# Fitting a minibinder to the mixed surface of TsaE

This site on TsaE, a bacterial tRNA threonylcarbamoyladenosine biosynthesis protein, poses a mixed chemical problem. An exposed strand offers backbone hydrogen bonds, a hydrophobic patch lies beside it, and both acidic and basic residues line the rim. All structures and binding outcomes here are computed, so experiments could tell a different story.

Target sequence: MKKQTIITNSAQETIEFAKIFAGDLKPGLVLCLEGQLGSGKTTFVKGLAEGLGLKHPEQVKSPTFVLMHIYKAKTPLYHFDCYRLNSREELENIGFQDFVNDPHAISCVEWAEKAGDLIPEDARCIHFEILDATRRQIAIS

Starting 64-residue minibinder: MAEPRNEDGETAEEREAREARQRRLILRFIERAARLARRNGIRVRVTEEVTDDGTTIWEIRLLQ

Backbone model:
């Protein structure tokens, strides 16, 4: 998976990039999604889910008060939002590590800094930045 | 990390084992999330939705 930085000009462009990007993913990979609210993270997950075989990507929703979504697409997608958790210990106690270490699924983790060393060393980070009302920068480390 | 098989290369036994493991992980996660929510005085809501195309979506939500 290549390091790259792109700029998208709309939510639809972010979805299309993520859909194509999903084709480069191997099951078992963990993606850490970093960026402020509204920076395009959920929109990106929508595109990933579609690329992994979800037929109705509009069902991917912002995770306000949501701890986890599981999409049982062709390649299962685990979407965590750790915002509401207070510590690494809470994540470990609910079994977060069992999901991110699942070799058959892709995991996307928002607010991954809450998880500390529970994130696998081979995880890849994607940073989202708001450039203006319509444009986002997506940087894949 | 084990090299994944494409969807046609996984045996029926391998698929069944994978799905059983995933179910166990989900159920254990739900139980533990419910315990965490109780300690903090909040509720957890779990929904399972099957889409028109047969895809299963699980949502684990923390409620006030």
């Amino acid at each position: 998976m290549k390091k790259q930085t792109i700029i998208t000009n709309s939510a639809q462009e972010t979805i299309e990039f993520a859909k194509i990007f999903a084709g480069d993913l191997k099951p078992g990979l963990v993606l850490c999604l970093e960026g402020q609210l509204g920076s395009g993270k959920t929109t990106f997950v929508k595109g990933l889910a579609e690329g992994l075989g979800l037929k109705h990507p509009e069902q991917v929703k912002s995770p306000t008060f949501v701890l986890m979504h599981i999409y049982k697409a062709k390649t299962p997608l685990y979407h965590f939002d750790c915002y509401r958790l207070n510590s690494r210990e809470e994540l470990e106690n609910i079994g977060f590590q069992d999901f991110v270490n699942d070799p058959h699924a892709i995991s996307c983790v928002e607010w991954a800094e809450k998880a500390g060393d529970l994130i696998p060393e081979d995880a890849r980070c994607i940073h989202f930045e708001i450039l203006d009302a319509t444009r986002r920068q997506i940087a894949i480390s | 990390m084990a090299e994944p098989r494409n969807e046609d290369g996984e045996t029926a036994e391998e698929r069944e084992a994978r799905e059983a493991r995933q179910r166990r992980l989900i159920l254990r996660f739900i139980e533990r999330a419910a315990r965490l929510a109780r300690r903090n005085g909040i509720r957890v809501r779990v929904t399972e939705e099957v889409t028109d195309d047969g895809t299963t979506i699980w949502e684990i939500r923390l409620l006030q």

The binder's second strand pairs with the target backbone from Phe65 to Lys72, while its helix covers target Ile70, Ile94 and Phe99. Each variant is made from and compared with the best design so far, called the reference.

## Arg32Lys

Arg32, on the binder helix, rests against target Asn93 and Ile94. After Arg32Lys, the binder is predicted to hold on about as tightly as the reference. Lysine retains only the Ile94 contact, and binder Arg28 loses its salt bridge to target Asp98. The lost contacts seem dispensable, but the reference stays unchanged.

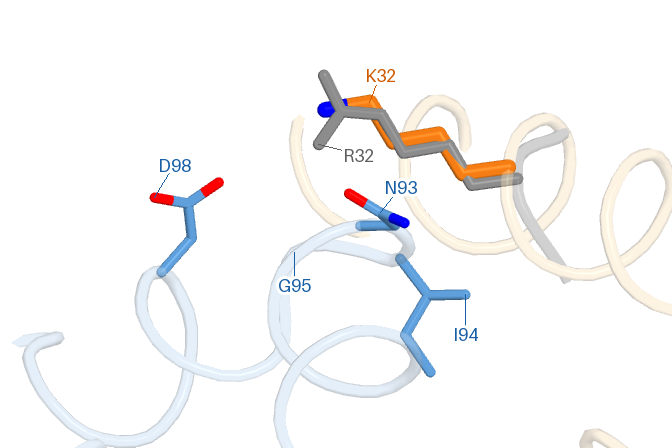
Arg32Lys, with the old side chain gray, the new one orange, and target Asn93, Ile94 and Asp98 blue. Throughout, dashed lines are the polar contacts of just the one model drawn; the text follows the consensus of the predictions, so the two can differ.

## Arg32Tyr and Leu62Val

The same arginine becomes tyrosine, while valine replaces binder Leu62, which pairs with the backbone of target Phe65 and touches Arg84. The prediction is a poorer binder than the reference. No reliable pose emerges, so contacts cannot explain the loss or assign it to either substitution.

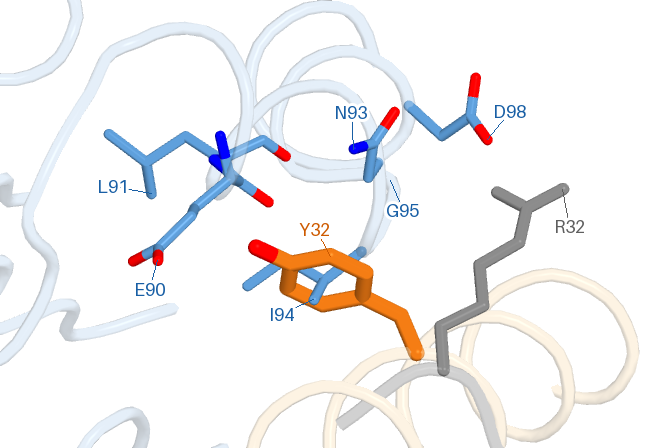
Arg32Tyr laid onto the earlier design's pose, near target Glu90, Asn93, Ile94 and Asp98.

## Gln22Leu and Ile26Val

On the binder helix, Gln22 hydrogen-bonds to target Lys72 and Tyr78, and Ile26 touches target Ile70 and Phe99. With both substitutions, the predicted verdict is improvement, and this becomes the reference.

Leu22 lies against target Lys72, Pro76 and Tyr78, while Val26 keeps only Ile70. Binder Asp8 and Glu10 also reach target Lys74. Leucine may suit the nearby rings and lysine's hydrocarbon stem better than an amide does, though neither substitution can be credited alone.

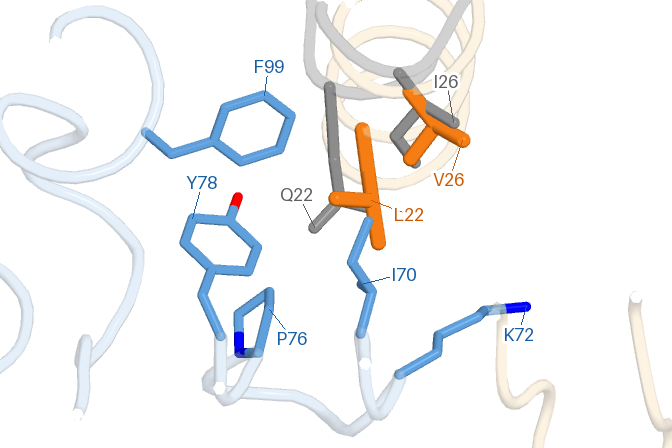
Gln22Leu and Ile26Val among target Ile70, Lys72, Pro76, Tyr78 and Phe99.

## Asp8Leu

Binder loop residue Asp8 touches target Lys74 and hydrogen-bonds to it through the backbone. After Asp8Leu, the modelled grip is about as tight as before. Leucine only grazes Lys74, and binder Glu10 and Arg18 leave that lysine as Glu7 arrives. These peripheral contacts appear exchangeable, and Asp8 stays.

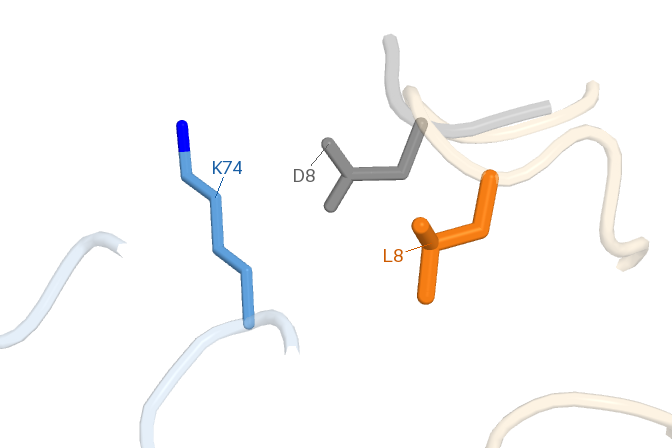
Asp8Leu beside target Lys74, with the old binder laid onto the new pose.

## Val26Ile and Ala33Tyr

Both binder helix positions grow: Val26, which touches target Ile70, and Ala33, which just brushes target Ile94. This is likely a poorer binder by prediction, and it is dropped. Ile26 still meets Ile70 and Tyr33 leans on Ile94, but binder Leu62 loses target Leu67. The combined bulk may disturb how helix and strand sit together.

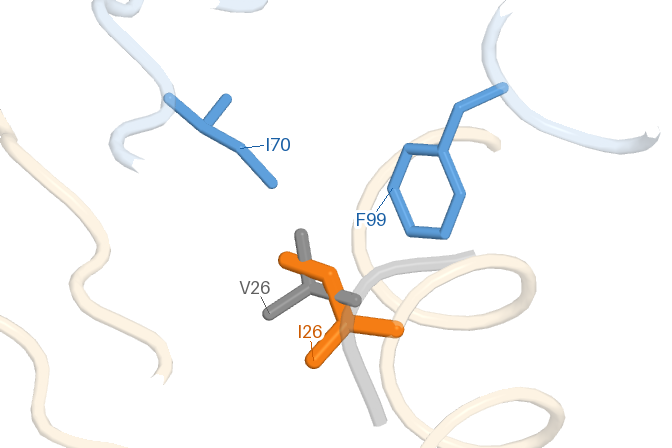
Val26Ile beside target Ile70 and Phe99.

## Leu22Ile and Leu25Ala

Binder Leu22 contacts target Lys72, Pro76 and Tyr78, and Leu25, a helical turn along, covers target Phe99. If both are replaced, the computed verdict is impairment, so the leucines stay. Ile22 reaches only Pro76, while Ala25 still touches Phe99 with a much smaller side chain. Reduced hydrophobic coverage is a plausible cause, with each substitution's share unknown.

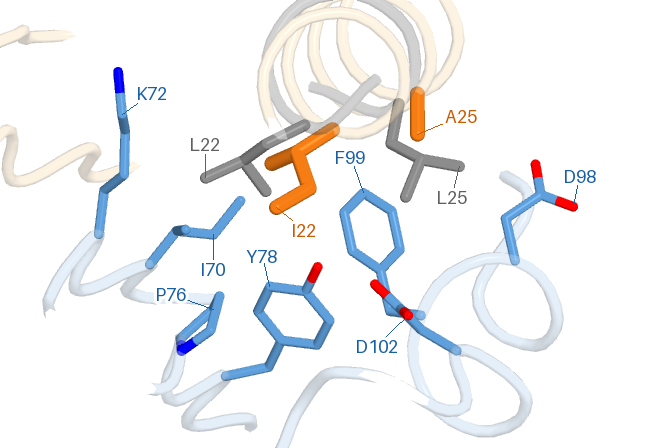
Leu22Ile and Leu25Ala facing target Lys72, Pro76, Tyr78 and Phe99.

## Arg21Pro

Binder Arg21 forms a salt bridge with target Asp102 and touches His104. After Arg21Pro, the binder is expected to hold on more loosely than the reference. Proline finds no lasting partner, and binder Asp8 and Glu10 release target Lys74. Because proline lacks the amide hydrogen that helices rely on, backbone distortion may matter more than the missing charge.

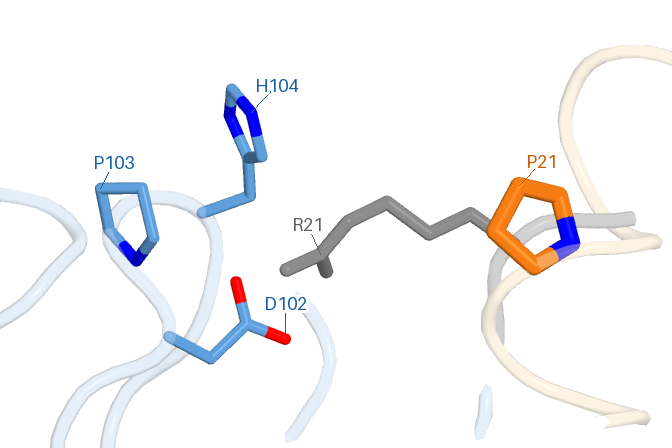
Arg21Pro near target Asp102, Pro103 and His104.

## Asp8Glu and Trp58Gln

Binder Asp8 contacts target Lys74, while Trp58, on the binder's pairing strand, lies over target Ile70 and Lys72. The double substitution is predicted to be on par with the reference and is not kept.

Glu8 preserves the loop contacts. Gln58 keeps the backbone bond to Ile70 and adds a hydrogen bond to Lys72, although binder Glu19 and Arg28 lose their salt bridges. Backbone pairing may count for more here than the aromatic ring.

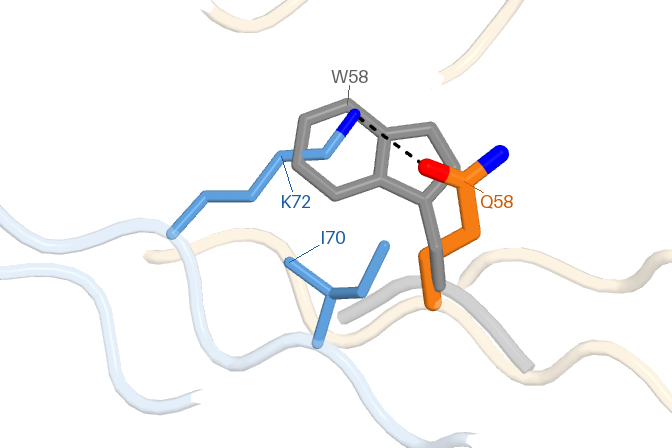
Trp58Gln beside target Ile70 and Lys72.

## Thr51Tyr

Thr51, on the binder's first strand, touches target Gln59. With tyrosine introduced, predicted binding improves, and the substitution is carried forward.

Tyr51 lies against target His56 and Gln59 and hydrogen-bonds to the latter. Binder Asp53 and Thr55 also engage His56, with Thr55 leaving target Leu54, and the backbone of binder Gly54 bonds to target Lys72. A long ring with a polar tip probably spans a gap that threonine cannot.

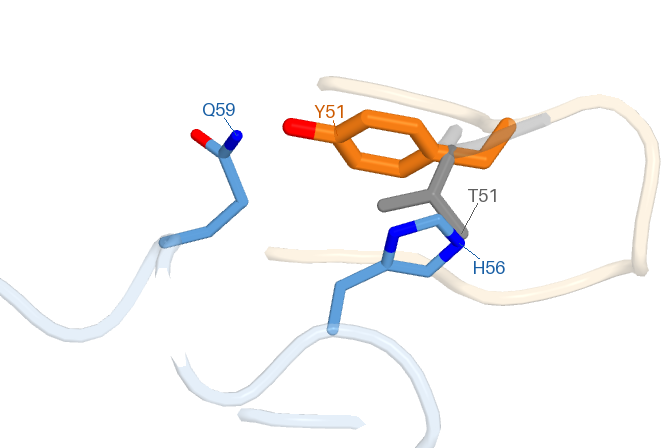
Thr51Tyr beside target His56 and Gln59.

## Arg23Phe

Arg23, on the binder helix, has no persistent contact with the target. After Arg23Phe, the computed hold is about the same. Phenylalanine finds no partner either, and binder Gly54 and Thr56 each lose a hydrogen bond to target Lys72 at no evident cost. The reference stands.

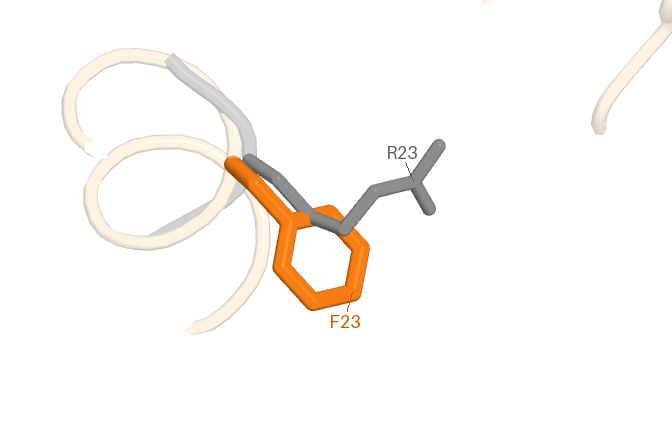
Arg23Phe, with no target residue close enough to draw.

## Arg21Ser and Glu59Asn

Binder Arg21 meets target Asp102 and His104, while binder strand residue Glu59 touches target Val66 and hydrogen-bonds to His69. Together these substitutions give a predicted poorer binder, and neither is kept.

Ser21 loses steady contact, and Asn59 holds His69 but not Val66. Contacts around target Lys74 also rearrange. Shorter reach at either position could contribute, but this pair does not separate them.

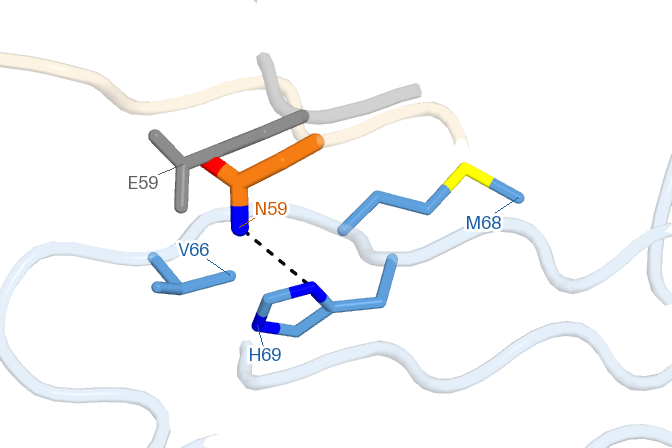
Glu59Asn near target Val66, Met68 and His69.

## Thr56Val

Binder Thr56 pairs backbone to backbone with target Lys72, touches it, and makes a further hydrogen bond to it. If valine is introduced, the expected verdict is no change. The similarly shaped valine keeps everything but the extra bond, suggesting that the hydroxyl adds little. Threonine stays.

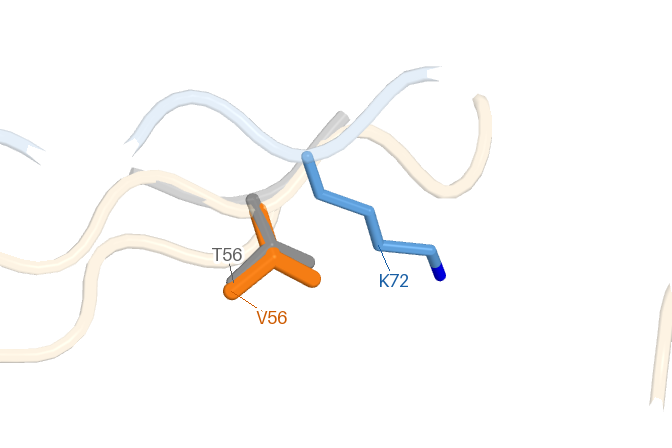
Thr56Val beside target Lys72.

## Leu25Glu

Binder Leu25 sits against the ring of target Phe99. After Leu25Glu, the binder is predicted to hold on far more loosely than the reference. Glutamate gives up that contact and puts a negative charge near target Asp102. It probably pays both for lost hydrophobic packing and for repulsion between carboxylates.

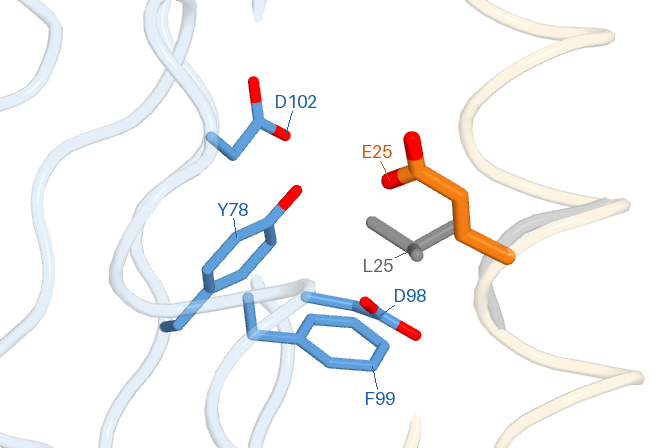
Leu25Glu among target Tyr78, Asp98, Phe99 and Asp102.

## Arg21Met

Methionine now replaces binder Arg21, the partner of target Asp102 and His104. The modelled result is on par with the reference, which is retained. Met21 makes no stable contact, and binder Asp8 and Arg18 lose interactions around target Lys74. The salt bridge therefore looks optional, and methionine may be tolerated because it favors a helix more than proline or serine does.

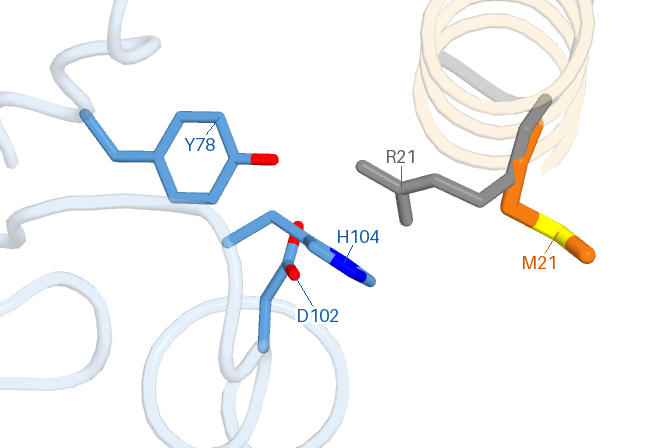
Arg21Met near target Tyr78, Asp102 and His104.

## Phe29Met

Phe29 extends from the binder helix into a pocket of target Leu67, Met68, Phe80, Ile94 and Phe99. With methionine there, the predicted verdict is impairment, so phenylalanine stays. Met29 misses Leu67 and Phe80, and several outlying contacts shift. A flexible chain apparently fills this pocket less well than a broad, rigid ring.

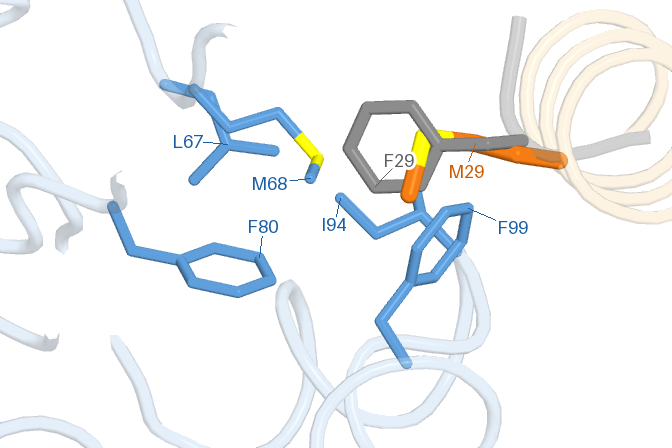
Phe29Met among target Leu67, Met68, Phe80, Ile94 and Phe99.

## Asn40Arg

Asn40, toward the end of the binder helix, scarcely reaches target Glu90. After Asn40Arg, the binder is predicted to hold on more tightly, giving a new reference.

Arg40 forms a salt bridge with Glu90 and a hydrogen bond to the backbone of target Arg84, while binder Arg21 leaves target His104. Arginine's length and positive charge likely let it serve the carboxylate and the backbone together.

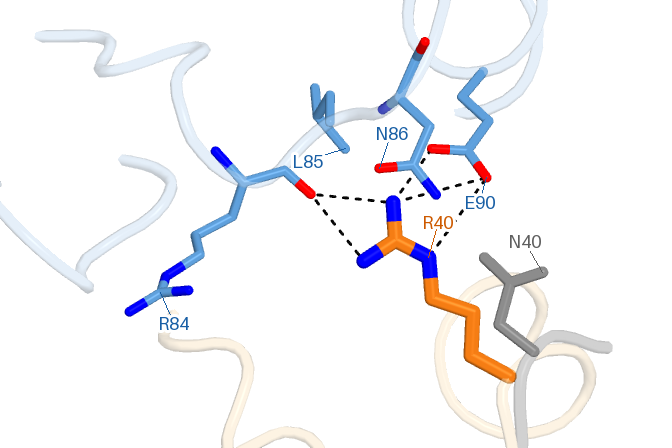
Asn40Arg near target Arg84, Leu85, Asn86 and Glu90.

## Glu7Asp and Arg15Leu

In the reference, neither loop residue Glu7 nor helix residue Arg15 consistently touches the target. Replacing both leaves expected binding about level, and the pair is not adopted. The new side chains also stay out of contact, which fits the outcome despite some reshuffling elsewhere.

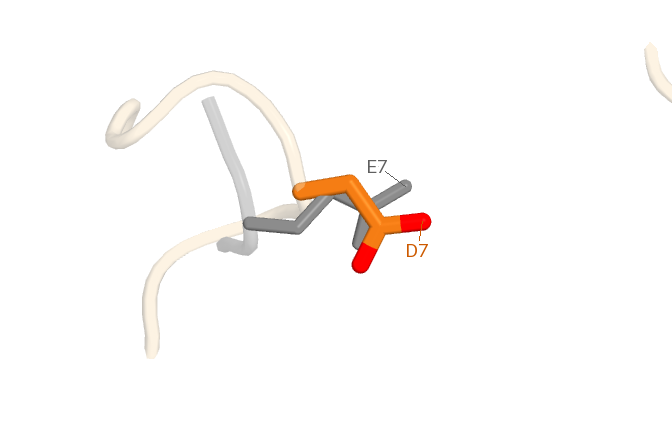
Glu7Asp, with no target residue near enough to show.

## Arg23Phe and Gln64Pro

Binder Arg23 has no regular target partner, and the binder's terminal Gln64 only skims target Arg84. If both substitutions are introduced, the computed verdict is improvement, and both are kept.

Phe23 remains unengaged, but Pro64 and binder Leu63 settle against target Phe65. Binder Leu62 regains its backbone bond to Phe65 and Ile60 its contact with target Met68, while binder Glu59 leaves target Val66. Proline may steady the strand's end. The earlier neutral result for Arg23Phe supports that reading, although Gln64Pro is not tested alone.

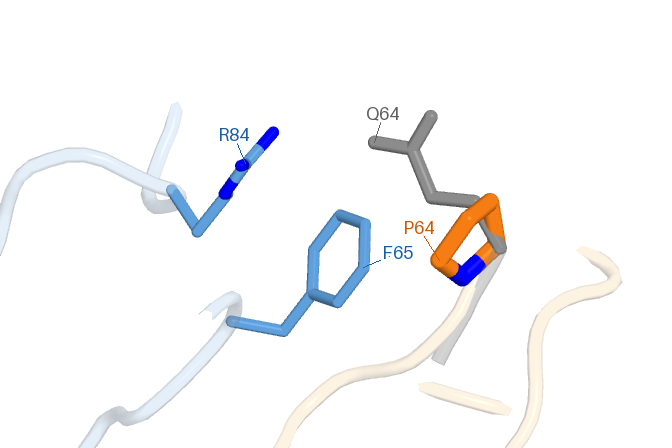
Gln64Pro beside target Phe65 and Arg84.

## What the predictions favor against TsaE

The best design carries Gln22Leu, Arg23Phe, Ile26Val, Asn40Arg, Thr51Tyr and Gln64Pro. It is predicted to bind far better than the starting design, with a confidently modelled interface.

Final sequence: MAEPRNEDGETAEEREAREARLFRLVLRFIERAARLARRRGIRVRVTEEVYDDGTTIWEIRLLP

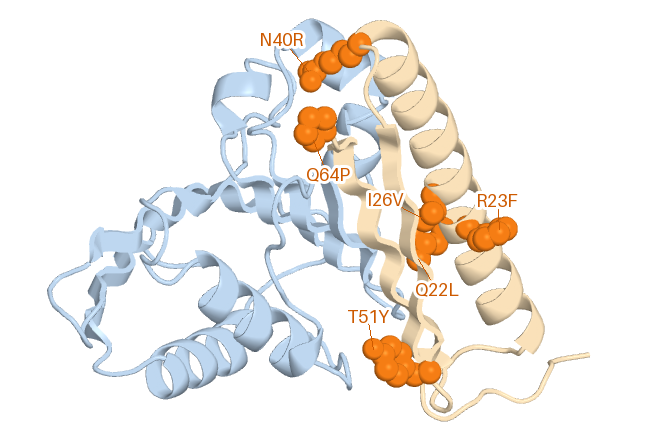
The final complex, with the target pale blue, the binder pale orange, and side chains that differ from the start as orange spheres.

The predictions favor a hydrophobic helix face beside a paired strand. Binder position 29 prefers an aromatic ring in the pocket around target Phe80, and position 25 a nonpolar side chain against target Phe99. Leucine at 22 and valine at 26 work as a pair near target Tyr78 and Ile70. Binder positions 56, 58, 60 and 62 supply the backbone pairing, with some side-chain freedom at 56 and 58.

At the rim, the favored binder residues are tyrosine at 51 for target His56 and Gln59, arginine at 40 for target Glu90, and probably proline at 64 for target Phe65. The tested changes in the binder's N-terminal loop offer little.

Above all, the predictions argue against negative charge at binder position 25, next to target Asp102. They also disfavor proline within the helix at 21, trading the ring at 29 for a flexible chain, and adding bulk at 26 and 33 together.